Redesigning a helical minibinder against RsfS

A protein surface that mixes greasy and charged side chains poses a double problem: a binder must cover the hydrophobic parts while leaving nearby charges with water or a suitable partner. This site on the ribosomal silencing factor RsfS from Alphaproteobacteria is such a surface, with aromatic and aliphatic residues lying beside acidic ones.

Target sequence: MPTSAEGASRGAPHHVDPAQESVGATTLLEIVQSSLEDSKAEDVVTIDLAGKTLIGDYMIVASGRSERHVGAIADNLAKHLKEAGITDVSVEGMPKCDWVLIDAGPVIVHLFQPEVREFYNLEKMWLADRPDSPQSA

Starting binder, 67 residues: DREERNRRILRRYRRLFIKLIAAARRLIEEERRREGLSREEVREIAREIFKEILETIDRGIEAALAQ

Predicted structure:
């Protein structure tokens, strides 16, 4: 029924959306949060980006205890995303692993060592009001 | 269709975003070493740069989606 404007699909109804239905923003969020819990990431904070930026739906900030732990968290997350069929994952900050950024689609993940996390304090930027809230946004 | 185009645009800008944040971090670290900046100075510079990156990305997304 979802391609139920059946003329628009013109052929057999397409399997409309394994990517769209099987991996929505909420499902992706659950995969990411579960992976972080499994890897013992610390101080996991999830930020809902609605009304703050168009870049994604959620941003997650979490800590690892060391460069090695951050790297392991990142590796495990990438593995779990691939197992879930998410193939367009981009990663920055490896192998140094003091701050790893992972673009998993509508969920963006920041993994920090605690000193680096405290230093940049990105959570404050996104939890605070946007300084240039565009009226036309 | 339009939703598919929008997803492609968003993916392109997200990739640009994390690349720009990573590059900016490298430049800030170089400046800290070279100039001997204090923690407060580096934090202030980083906040301003990351804020500008995000605002620029959002404007780019808005413009591209309006097309």
């Amino acid at each position: 029924m979802p391609t139920s404007a059946e003329g628009a699909s013109r052929g057999a109804p397409h399997h409309v959306d394994p990517a769209q239905e099987s991996v929505g923003a909420t499902t992706l969020l659950e995969i990411v949060q579960s992976s972080l819990e499994d890897s013992k990431a610390e101080d996991v904070v999830t930020i809902d980006l609605a009304g703050k930026t168009l870049i994604g739906d959620y941003m997650i900030v979490a800590s690892g205890r060391s460069e090695r732990h951050v790297g392991a968290i990142a590796d495990n997350l990438a593995k779990h995303l691939k197992e879930a069929g998410i193939t367009d994952v981009s990663v920055e900050g490896m192998p140094k692993c003091d701050w790893v950024l992972i673009d998993a689609g509508p969920v963006i993940v920041h993994l920090f060592q605690p000193e680096v996390r405290e230093f940049y304090n990105l959570e404050k930027m996104w939890l605070a009001d946007r300084p240039d809230s565009p009226q036309s946004a | 269709d339009r939703e598919e185009r929008n997803r492609r645009i968003l993916r392109r800008y997200r990739r640009l975003f994390i690349k720009l944040i990573a590059a900016a971090r490298r430049l800030i670290e170089e400046e800290r070493r070279r100039e001997g900046l204090s923690r407060e100075e580096v934090r202030e510079i980083a906040r301003e740069i990351f804020k500008e990156i995000l605002e620029t990305i959002d404007r780019g997304i808005e413009a591209a989606l309006a097309q």

The binder met the target with two helices, and each mutant was built on the current lead and ranked against it. All structures and outcomes here were computed rather than measured, so statements about binding are predictions.

The first mutant was R14L+R15T+R39M. In binder helix 1, Arg14 had lain against target Ile55 and Ile108, formed a salt bridge with Asp103 and hydrogen-bonded to the Gly105 backbone, while Arg15 bonded to target Ser90. In helix 2, Arg39 had touched target Phe119. The mutant ranked far lower, and no reliable binding geometry emerged. Lost polar pairing was a plausible cause, though no single mutation could be blamed.

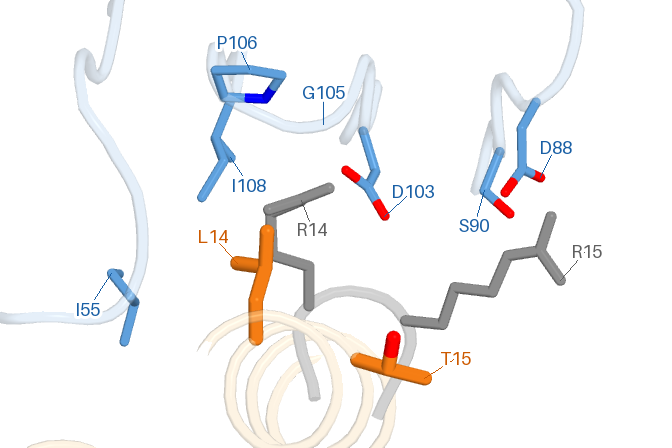
R14L+R15T near target Ile55, Ser90 and Asp103, with old side chains gray, new ones orange and target residues blue. Dashes in these pictures mark polar contacts in a single prediction; a bond that most other predictions lack is treated as absent in the text.

R25K changed a helix 1 arginine that had paired with target Asp98, rested on Trp99 and Tyr120, and sat near the like charge of Lys96. It ranked higher and became the current lead. Lysine kept these neighbors except Tyr120, while binder Glu29 came near target Asp98. These contacts did not explain the gain.

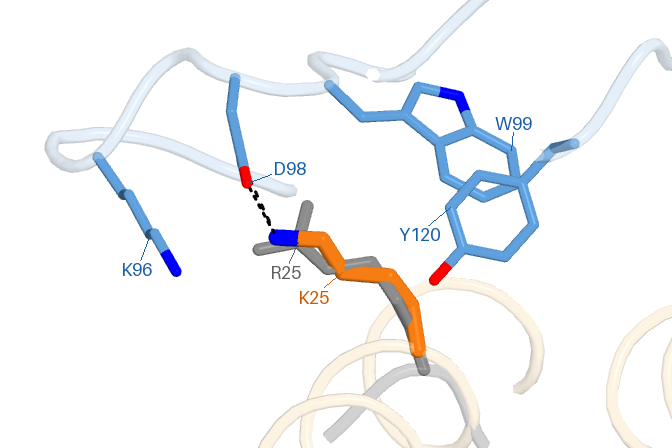
R25K beside target Lys96, Asp98, Trp99 and Tyr120.

L10R replaced a helix 1 leucine that had only grazed target Leu54. This mutant ranked lower. The arginine bonded to the backbone of target Leu54 and paired with Asp57, but binder Arg15 lost its hydrogen bond to target Ser90. Exposed ion pairs compete with water, so the new one may not have repaid its cost.

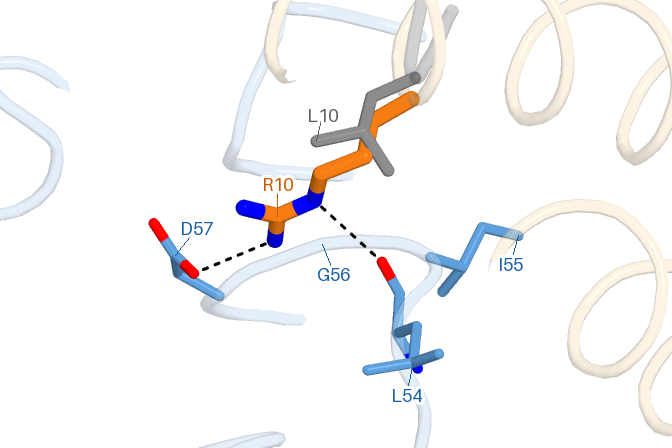
L10R beside target Leu54, Ile55 and Asp57.

R14V+E29D+F50W altered the binder arginine facing target Asp103, a helix 1 glutamate that had bonded to target Lys96 and Tyr120, and a helix 2 phenylalanine on target Trp99, Tyr120 and Met125. It ranked far lower. Valine kept some packing but no polar bonds, aspartate lost the Lys96 salt bridge, and tryptophan traded Met125 for Leu122. The missing polar links probably contributed.

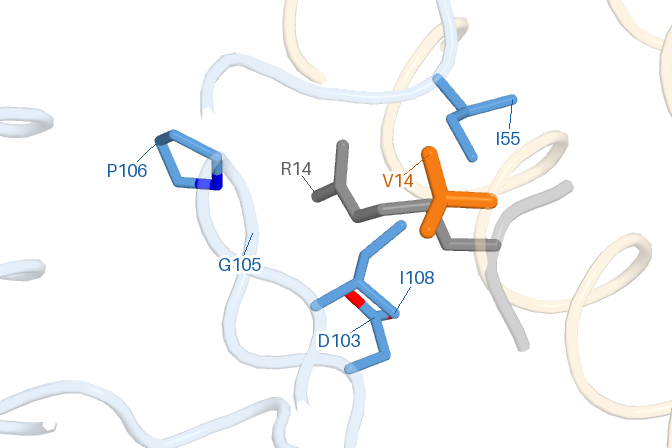
R14V among target Ile55, Asp103 and Ile108.

R14S+E29M+D58Y changed binder Arg14 and Glu29 again, along with Asp58 in helix 2, which had hydrogen-bonded to target Thr53 and the Leu54 backbone. The result ranked far lower and could not be placed confidently on the target. Removing polar attachments at separate parts of the site may have left too little to orient the helices.

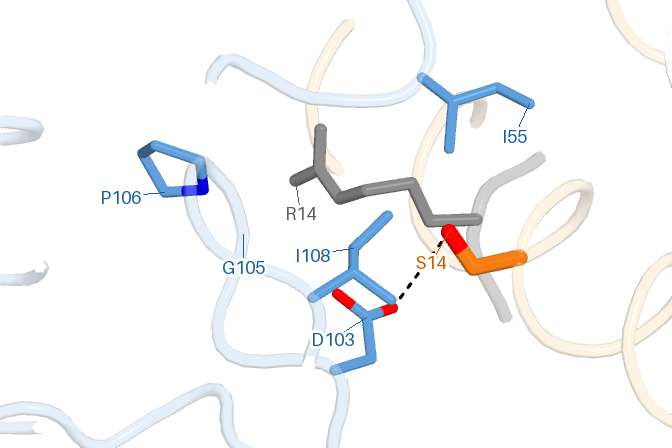
R14S near target Ile55, Asp103 and Gly105.

In R14G+D58M+E62D, mutations at binder Arg14 and Asp58 joined one at Glu62, which had leaned on target Leu54. This ranked far lower, with its placement uncertain. All the replaced residues had touched the target loop spanning Thr53 to Ile55, suggesting a lost hold there. Glycine also tends to destabilize helices.

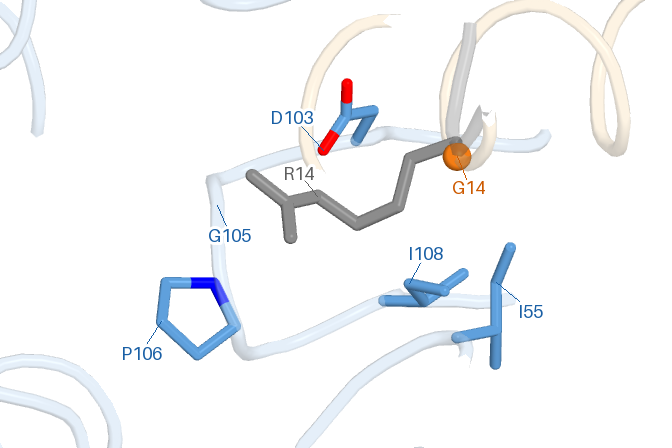
R14G laid onto the earlier design's pose, near target Ile55 and Asp103.

R14K+K19M+K25N replaced the helix 1 residues paired with target Asp103, Glu92 and Asp98, respectively. It ranked far lower and gave no dependable model of the complex. Neutralizing positions 19 and 25 plausibly spoiled the match to this acidic surface, although the lysine at 14 may also have mattered.

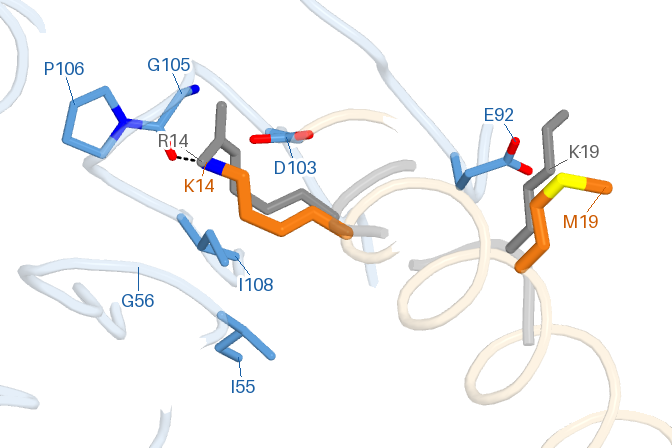
R14K+K19M with target Ile55, Glu92 and Asp103.

R14F+R32W+R43L put hydrophobic residues in place of binder arginines: Arg14 at target Asp103, Arg32 with no steady partner, and Arg43 on target Phe119. The mutant ranked far lower, and its contacts could not be trusted. One possible reason was that a phenyl ring cannot supply arginine's charge or hydrogen bonds.

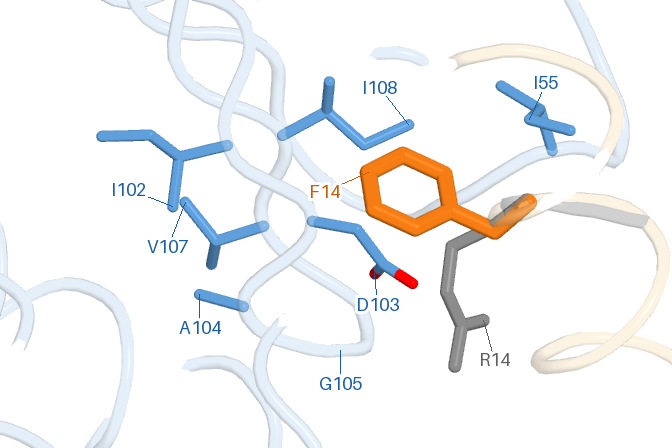
R14F laid onto the earlier design's pose, near target Ile55, Asp103 and Ile108.

Next came R33Q+F50A+L54Y. Binder Arg33 had made no lasting contact, Phe50 had covered the patch around target Trp99, and binder Leu54 had touched target Thr53, Ile55 and Trp126. The combination ranked far lower. Alanine only brushed target Leu122 and Met125, tyrosine lay on Met125 and Trp126, and helix 1 lost packing against target Ser90 and Glu92. The added ring apparently could not make up for the one removed.

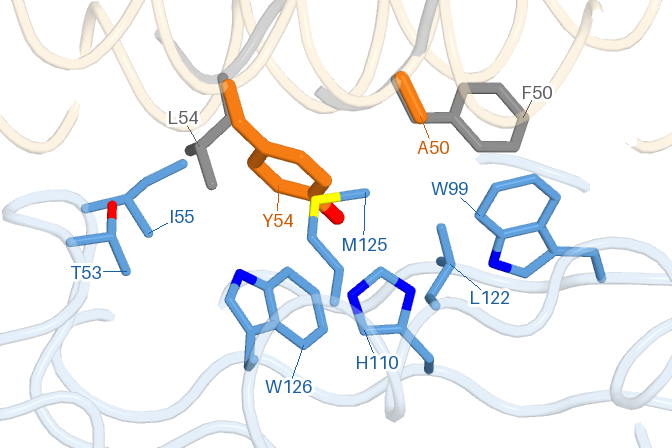
F50A+L54Y with target Trp99, Leu122, Met125 and Trp126.

F17Y+K19R+R43Q changed binder Phe17, which had touched target Ile55 and Trp126, Lys19, paired with target Glu92, and Arg43, on target Phe119. It ranked higher, and all three mutations joined R25K in the current lead. Tyrosine kept only Ile55, arginine lay against Glu92 without a salt bridge, and glutamine added a hydrogen bond to the Phe119 backbone. That bond may have helped, but its effect was not isolated.

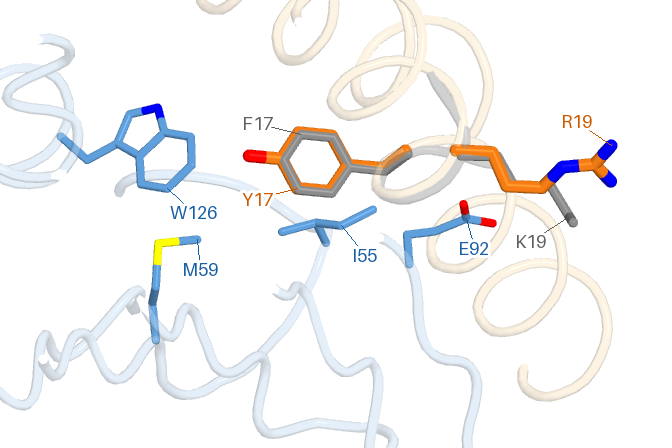
F17Y+K19R with target Ile55, Met59, Glu92 and Trp126.

I21A+Q43G+E62K altered binder Ile21, seated on target Trp99 and Leu101, Gln43, bonded to target Phe119, and Glu62, now just skimming target Leu54. The mutant ranked far lower. Alanine and glycine scarcely reached the target. Their lost contacts probably outweighed the lysine's packing on target Leu54 and a new salt bridge from binder Arg39 to target Glu118.

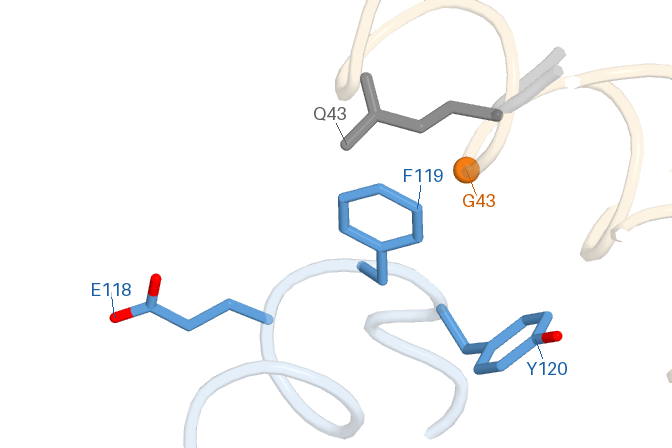
Q43G beside target Glu118, Phe119 and Tyr120.

Y17I+I18R+Q43W replaced binder Tyr17 on target Ile55, Ile18 on target Ser90, Val91, Glu92 and Leu101, and Gln43 on target Phe119. It ranked far lower, leaving the bound arrangement unclear. Burying a charged arginine against the target's strands may have been costly, even with Glu92 nearby.

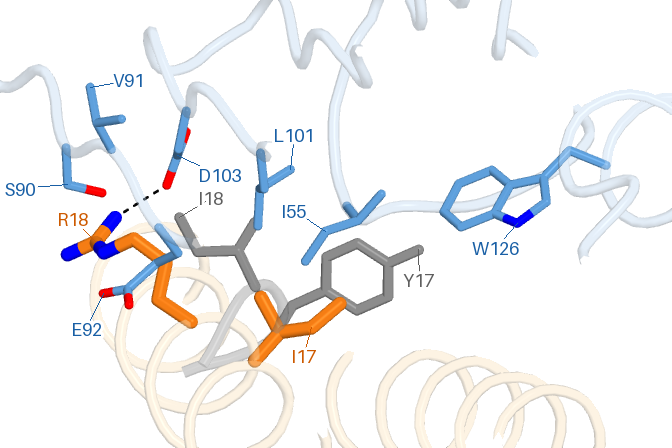
Y17I+I18R near target Ile55, Ser90, Glu92 and Leu101.

R15P+R19K+V42L changed binder Arg15, lightly touching target Ser90 and Asp103, Arg19, on target Glu92, and Val42, on target Phe119. This one ranked lower. Leucine retained Phe119, but lysine hardly met Glu92, and binder Arg14 lost its salt bridge to target Asp103 and its packing on Ile108. Proline, which lacks a backbone amide hydrogen, may have distorted helix 1.

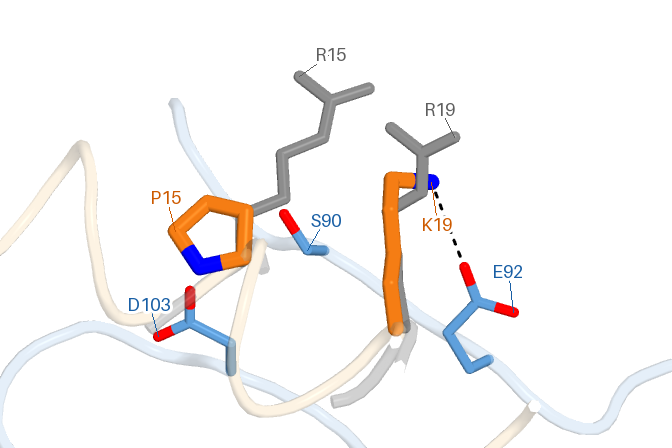
R15P+R19K with target Ser90, Glu92 and Asp103.

Y17W+I21Y+D58S enlarged the binder residues on target Ile55 and on Trp99 and Leu101, and shortened the aspartate bonded to target Thr53 and Leu54. It ranked far lower. Tryptophan reached target Met59 and Ile108 and tyrosine reached His110, but serine kept only the Thr53 bond, and binder Arg14 and Ile18 lost some packing. The larger rings may have displaced their neighbors.

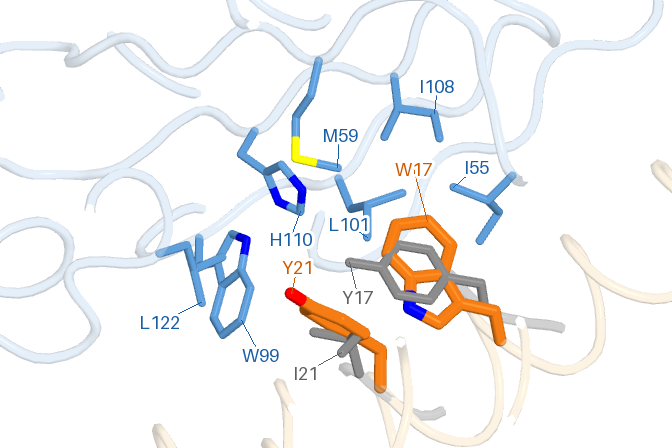
Y17W+I21Y among target Met59, Trp99, Ile108 and His110.

R14K+I18L+R47E made conservative swaps at binder Arg14, facing target Asp103, and Ile18, on the target's strands, and reversed the charge of binder Arg47, which had no steady partner. The mutant ranked lower. Lysine kept the bonds to target Asp103 and Gly105 but lost Ile108 and a hydrogen bond to the Ile55 backbone. Leucine reached target Ile102 and Asp103, and glutamate paired with target Lys124. Charge alone seemed an incomplete substitute for arginine's broad guanidinium group.

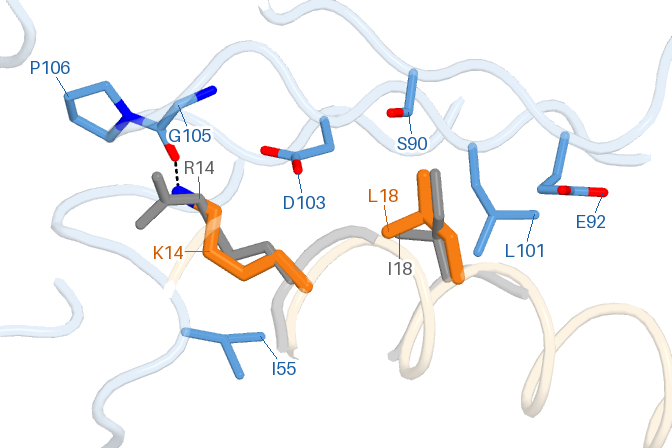
R14K+I18L with target Ile55, Leu101, Asp103 and Gly105.

R14D+I21F+D58V altered the binder's partners for target Asp103, for Trp99 and Leu101, and for the Thr53 loop. It ranked far lower, with no convincing docked structure. An aspartate facing Asp103 would be expected to repel it, and valine's side chain could not hydrogen-bond to the loop.

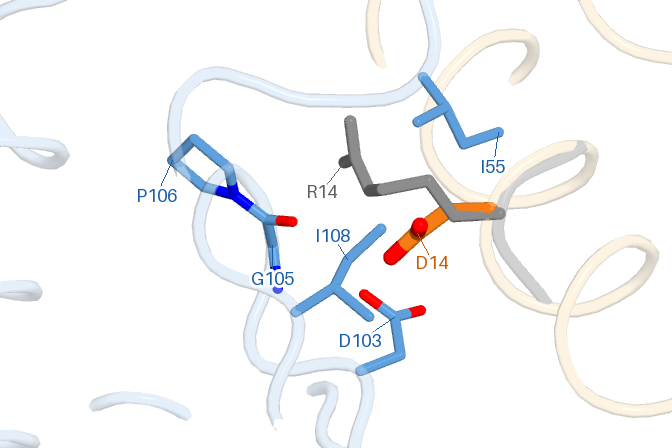
R14D laid onto the earlier design's pose, near target Asp103 and Gly105.

I18L+A22L+V42G changed binder Ile18, on the strands bearing target Ser90 and Leu101, Ala22, on target Glu92, and Val42, on target Phe119. It ranked higher and became the current lead. Binder Leu18 lay on target Glu92, Leu101, Ile102 and Asp103, and Leu22 extended to target Trp99 and Leu101. Glycine made little contact with Phe119, which binder Arg32 now touched. Fuller hydrophobic coverage from position 22 was a plausible explanation, though it was never tested alone.

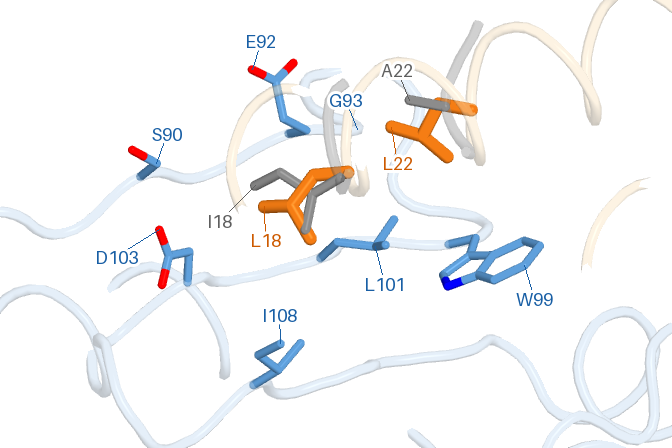
I18L+A22L with target Glu92, Trp99, Leu101 and Asp103.

That mutant was the best design overall and ranked far higher than the start, carrying F17Y+I18L+K19R+A22L+R25K+V42G+R43Q.

Final sequence: DREERNRRILRRYRRLYLRLILAAKRLIEEERRREGLSREEGQEIAREIFKEILETIDRGIEAALAQ

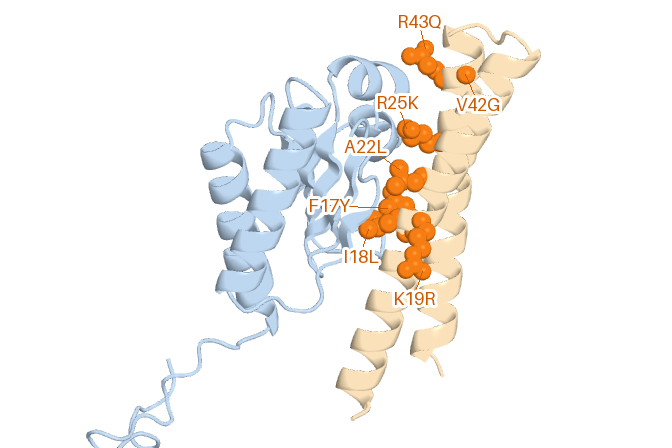
The final complex, with the target pale blue, the binder pale orange and side chains that differ from the start as orange spheres.

The predictions favored a hydrophobic center of well-matched size: binder Leu18, Ile21 and Leu22 over the target strands bearing Trp99 and Leu101, Phe50 against target Trp99, Tyr120, Leu122 and Met125, and binder Leu54 beside target Trp126. Toward the edges, they favored a design with Tyr17 on target Ile55 and Gln43 bonded to the target's Phe119 backbone.

They also favored keeping arginine at binder position 14, which in the final model lay against target Ile55, Asp103 and Ile108 and bonded to Gly105, though without its earlier salt bridge. Positive residues at binder positions 11, 19 and 25 matched target Asp88, Glu92 and Asp98, while binder Glu29 paired with target Lys96 and Asp58 hydrogen-bonded to the target's Thr53 loop.

Most mutations came in groups, so the cautions are tentative. The predictions disfavored mutants that replaced binder Arg14 or Asp58, shrank or enlarged Ile21 or Phe50, placed arginine at position 10 or 18, or put proline at position 15. Extra contacts alone did not ensure better predicted binding.